Scientist: This site on bacterial dihydrofolate reductase mixes greasy side chains with acids and bases, across helices and loops. How does a nanobody cover the nonpolar parts while accommodating the charges?

The target sequence: MPKPLHCIVAVARNGVIGQAGKLPWHIPEDLAWFMDQTAGGVMIEGPACYAELGKALPGRGTVVVSRDPAKSFPGAERVVSLDDALVAAERMDQWKGPTWITGGERIYALSLPLCERLLITRINRDFPGDRFFPADWSRLFTKLVSSKEGEYQGLGYAFEVWER

The starting nanobody: DVQLVESGGGSVQAGGSLRLSCAASGRIFDAFDVAWFRQAPGKEREFVVAINLRRGKESYADSVKGRFTISVDNAKDTVYLQMNSLKPEDTAVYYCAAIALDPRRLGLKEYWGLGTQVTVSS

This is the structural model for those sequences.
């Protein structure tokens, strides 16, 4: 059986997912949510997302999509396309959980039409940023499965799970 | 800062068993994940096993699956690695690592122990 393909993202009200390679917000429960959901699975991400920590996270597989042969991604498997990333994730037999699309902007855009589920943290504030989540995601994912609201230091958000 | 302390290493003959422990030094440890890695002389450090503490999800490297078992004693804030059917190729320094929120910065922080030697003779 193929591993399920899911997308996980935190997005500002205005669609921002990043600014200069960083998250423009700090929400500890969103970091916990991310770690809990992706544990035991395989992450597919771009090089900017990998660079944020500079290391592959233990307890899950990591595949980095990069065409730059000069870059190194210790602890991760480098591939050159999304198709190759999906093949790599499937053959990582020690990671029995879903395959997770974890960003950035280009990887989300290419992969979102292929995902079965979207786990989206809706942050109830506009942020300045230079990277955006695909604006048309709600045309692809129309069934809200669950929603759990939260707040951190006055910043409201909701963990939402969507299906097609 | 939180420091991880490994213990339980030593020398055994092939086929033997050892149990490693990983405990936080000096304060209650509130990690998301705890993992064991190992490094043999002249080789890169390699993943052995991890556990997500909140969900209990365990993930093993293929080379140790069925022989090694990770477990948690919440009362002692200690993570264990039971190593059975040990082979000479399991000889390495074993390191405990944890991923937690960084209390002083935004994001995640890795914590590493100093390692404990495991030697398996044929």

Colleague: We can compare mutations, numbering residues sequentially along each chain rather than by an antibody scheme. The structures are computer models, and every effect on binding is predicted from them, not measured.

Scientist: The first candidate is P103E, in the nanobody's CDR3. What happens?

Colleague: It is predicted to strengthen binding, and becomes the working design. Neither proline nor glutamate keeps a steady contact with the target, and the binder's L101 loses touch with target L31, so the contacts don't explain the gain.

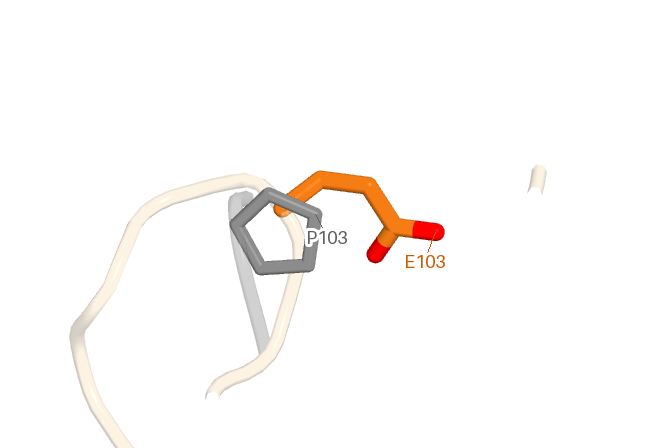
P103E, with the old side chain in gray and the new in orange; target residues, blue in these close-ups, are too distant to appear. These views use one predicted model apiece and draw its polar contacts as dashes; a bond that most other predictions lack is treated as absent in the text.

Scientist: What about F29S, in CDR1?

Colleague: Predicted binding is essentially unchanged, so F29 stays. Neither side chain engages the target consistently. The binder's F32 picks up target L31, with no evident benefit.

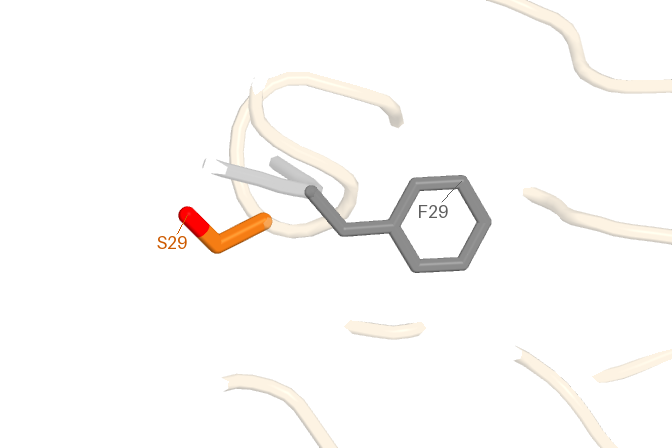
F29S, with no target residue near enough to draw.

Scientist: And E110I, in CDR3?

Colleague: This mutation is predicted to strengthen binding greatly, and joins the working design. Glutamate lies against target K55 and forms a salt bridge with it. Isoleucine gives up that charge pairing but still touches K55, and adds target L53 and P58. Lysine has a long hydrocarbon stem, so these residues can form a greasy patch. Covering it is probably worth more than a salt bridge that competes with water.

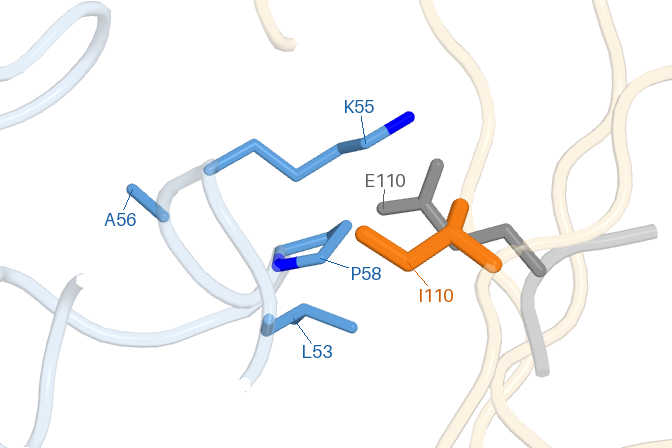
E110I beside target L53, K55, A56 and P58.

Scientist: How does S59A fare, in CDR2?

Colleague: It is predicted to weaken binding sharply, so serine stays. Both residues rest against target W95. The chemical difference is serine's hydroxyl, which suggests that polarity matters here, although the contacts show no hydrogen bond to account for it.

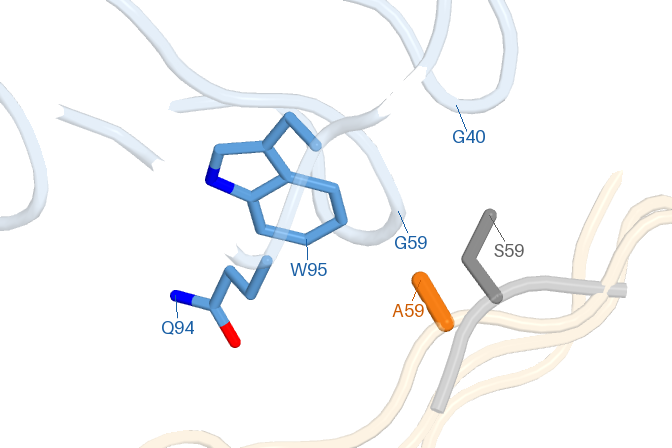
S59A with target G40, G59, Q94 and W95.

Scientist: What does L101V do, in CDR3?

Colleague: It makes little difference to predicted binding and isn't kept. Valine reaches target P28 just as leucine does, so a shorter nonpolar side chain seems sufficient. The binder's K65 also moves away from the like charge of target K96, to no clear advantage.

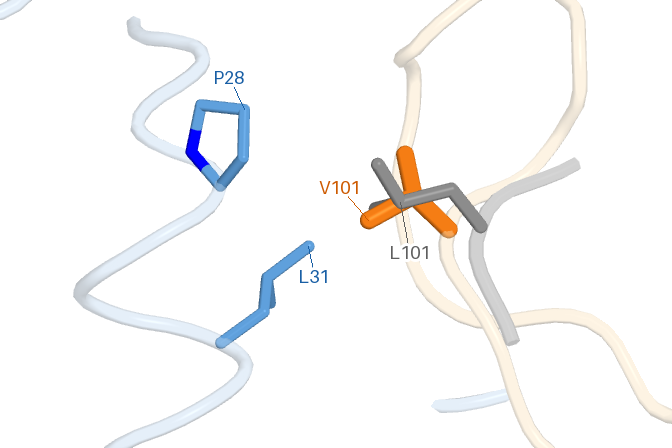
L101V near target P28 and L31.

Scientist: And A50P, in CDR2?

Colleague: The prediction is much weaker binding, and alanine is retained. It only grazes target G59, yet with proline the nanobody can't be placed reliably on the target. Proline restricts the backbone and removes its amide hydrogen, so it may distort the strand that supports CDR2.

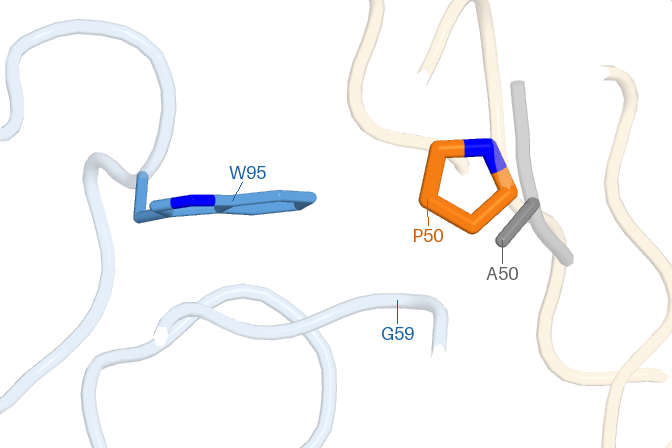
A50P alongside target G59 and W95.

Scientist: What comes of S59G?

Colleague: Binding is predicted to weaken greatly, so the working design stands. Serine's contact with target W95 dwindles to a faint brush with Q94 and W95. The binder's L101 regains target L31, but its D33 loses target M35 and its R54 loses a salt bridge to target E29. Like alanine, glycine lacks a polar side chain, and its flexibility may also unsettle the loop.

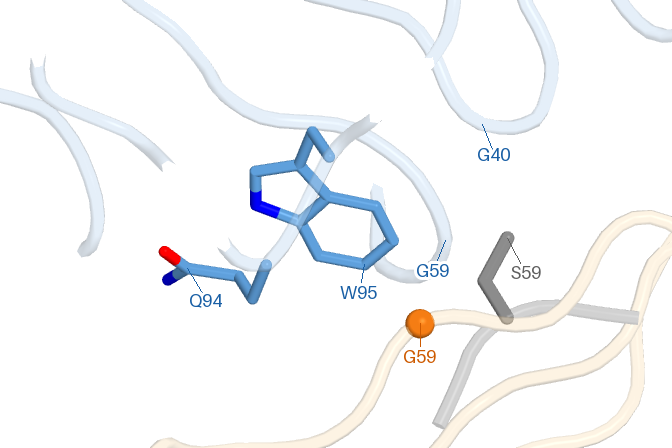
S59G with target G40, G59, Q94 and W95.

Scientist: What about I110G?

Colleague: A large loss of binding is predicted, and isoleucine remains. Glycine has no side chain to cover target L53, K55 and P58, and the modelled arrangement of the complex becomes uncertain. That fits the idea that nonpolar bulk is what this position needs.

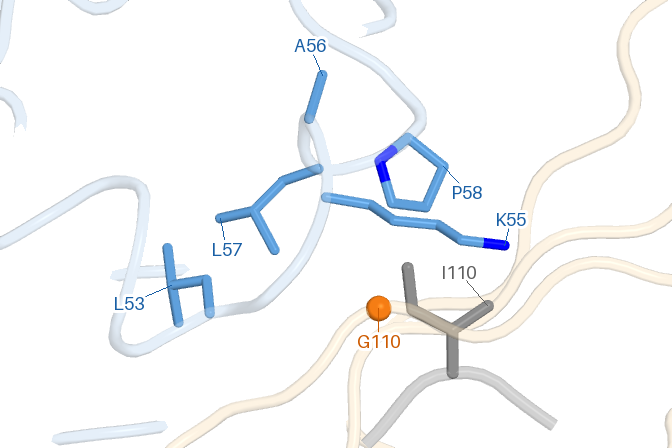
I110G facing target L53, K55, A56, L57 and P58.

Scientist: And L108P, also in CDR3?

Colleague: It is predicted to weaken binding severely and is set aside. In the working design, leucine nestles against target L31, M35 and L57. Proline keeps L31 and reaches L53 but loses M35 and L57, while the binder's D33 also loses M35. Its compact ring probably fills this hydrophobic spot poorly, and may bend the loop.

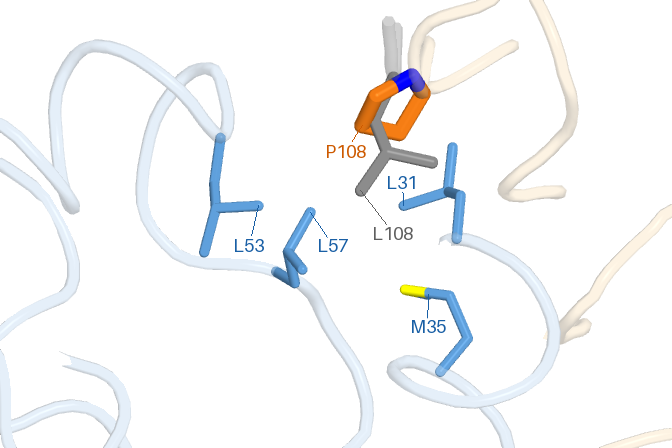
L108P among target L31, M35, L53 and L57.

Scientist: How does S59H turn out?

Colleague: Predicted binding weakens, though less than with alanine or glycine, and serine stays. Histidine keeps target W95, adds A39 and G40, and hydrogen-bonds to the G40 backbone. Elsewhere, the binder's R54 gains target A32, its K57 loses target A39, and its K65 moves away from target K96. The ring is polar but perhaps too bulky, so its extra contacts may come at its neighbors' expense.

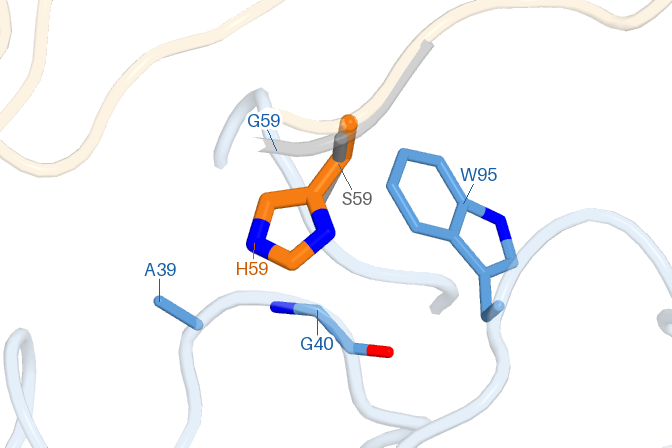
S59H with target A39, G40, G59 and W95.

Scientist: What happens with D33L, in CDR1?

Colleague: It is predicted to weaken binding drastically, so aspartate is kept. D33 touches target M35 and forms a salt bridge with target R60. With leucine, no dependable binding arrangement emerges. Leucine could suit methionine but cannot balance arginine's charge, so this salt bridge seems far less expendable than the one to K55.

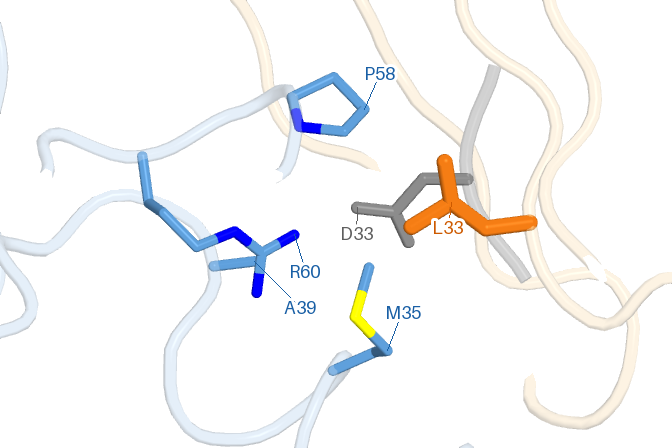
D33L near target M35, A39, P58 and R60.

Scientist: And the binder's F32L, next door?

Colleague: Predicted binding holds about level, and F32 stays. Both side chains lie against A32 and M35 on a target helix, and the binder's L101 regains target L31. Nonpolar bulk appears to be enough here, without an aromatic ring.

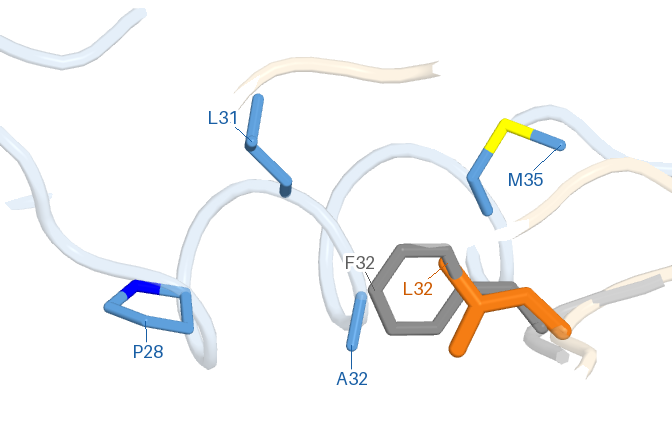
F32L against target P28, L31, A32 and M35.

Scientist: What does L106G do, in CDR3?

Colleague: No appreciable change in binding is predicted, so it isn't adopted. Leucine leans on target H26 and makes a backbone hydrogen bond to it, whereas glycine scarcely reaches H26. Either that contact contributes little, or the binder's L101 compensates by touching target L31 again.

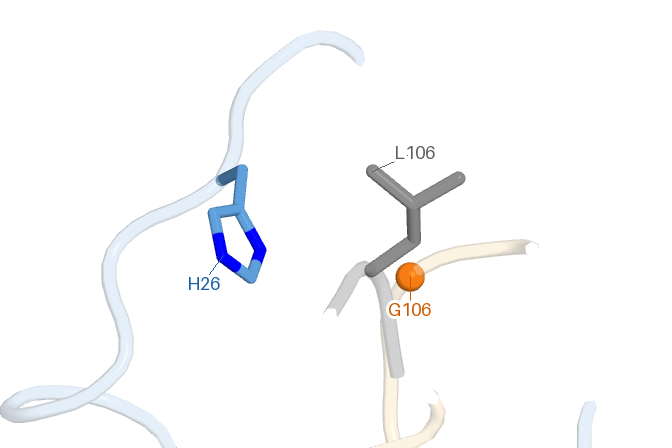
L106G beside target H26.

Scientist: What about K57I in CDR2 together with L106R?

Colleague: The pair is predicted to strengthen binding, and both enter the working design. The binder's K57 rests on target A39, while isoleucine only skims A39 and G40. Arginine at 106 still lies against target H26, with a hydrogen bond to it in place of leucine's backbone one. Its long polar side chain may suit histidine, or removing the lysine may help. Neither mutation appears alone, so neither can take the credit.

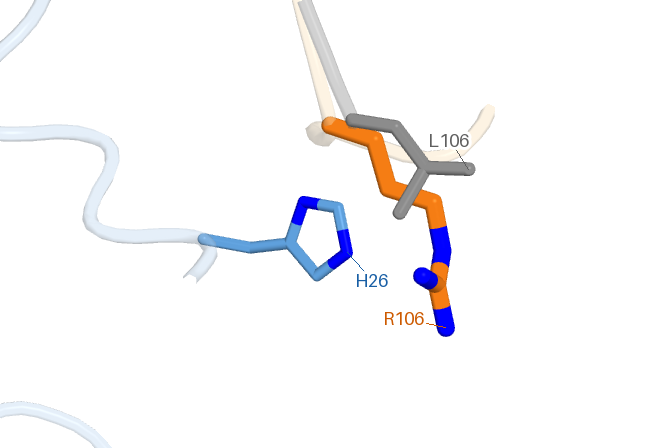
L106R beside target H26.

Scientist: And S59N?

Colleague: It leaves predicted binding much the same, and serine remains. Asparagine preserves the contact with target W95, and the binder's F47 gains target Q94. A compact polar residue seems to fit here, where alanine and glycine lack the polarity and histidine may be too large.

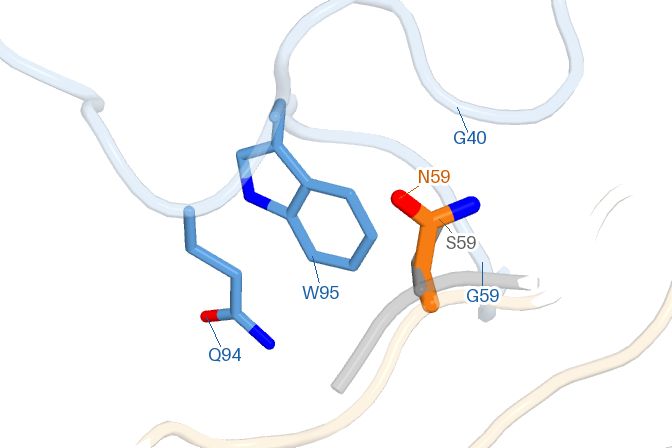
S59N with target G40, G59, Q94 and W95.

Scientist: Which design comes out best overall?

Colleague: The one carrying K57I, P103E, L106R and E110I, which is predicted to bind far more strongly than the start, with a confidently modelled interface.

Its sequence: DVQLVESGGGSVQAGGSLRLSCAASGRIFDAFDVAWFRQAPGKEREFVVAINLRRGIESYADSVKGRFTISVDNAKDTVYLQMNSLKPEDTAVYYCAAIALDERRRGLKIYWGLGTQVTVSS

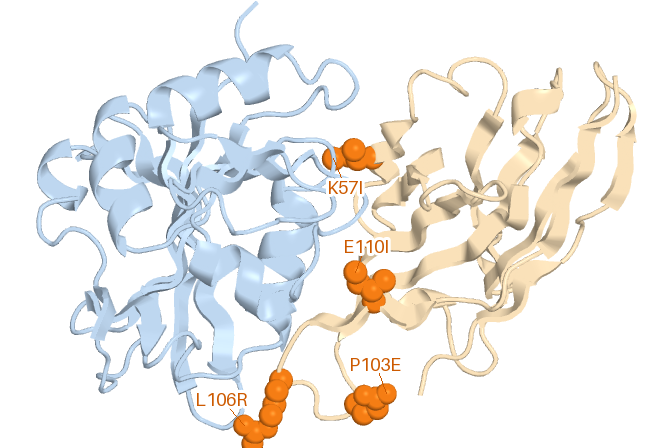
The final complex, with the target pale blue, the binder pale orange and the side chains that differ from the start as orange spheres.

Scientist: So what does this target want from a binder?

Colleague: The predictions favor hydrophobic bulk in CDR3, with I110 over target L53, K55 and P58, and L108 against target L31, M35 and L57. They also favor an acid at binder position 33 facing target R60, and a compact polar residue, serine or asparagine, at 59 beside target W95.

Around these, the binder's N52, R54 and R55 make polar contacts with target D36, its F37 and I99 cover target P58, and its F47 meets target W95, though no candidate tests them. Binder positions 32 and 101 tolerate somewhat smaller nonpolar residues. E103 is favored for unclear reasons, and I57 and R106 are supported only as a pair.

The predictions argue against proline at binder positions 50 and 108, glycine or glutamate at 110, leucine at 33, and alanine, glycine or histidine at 59.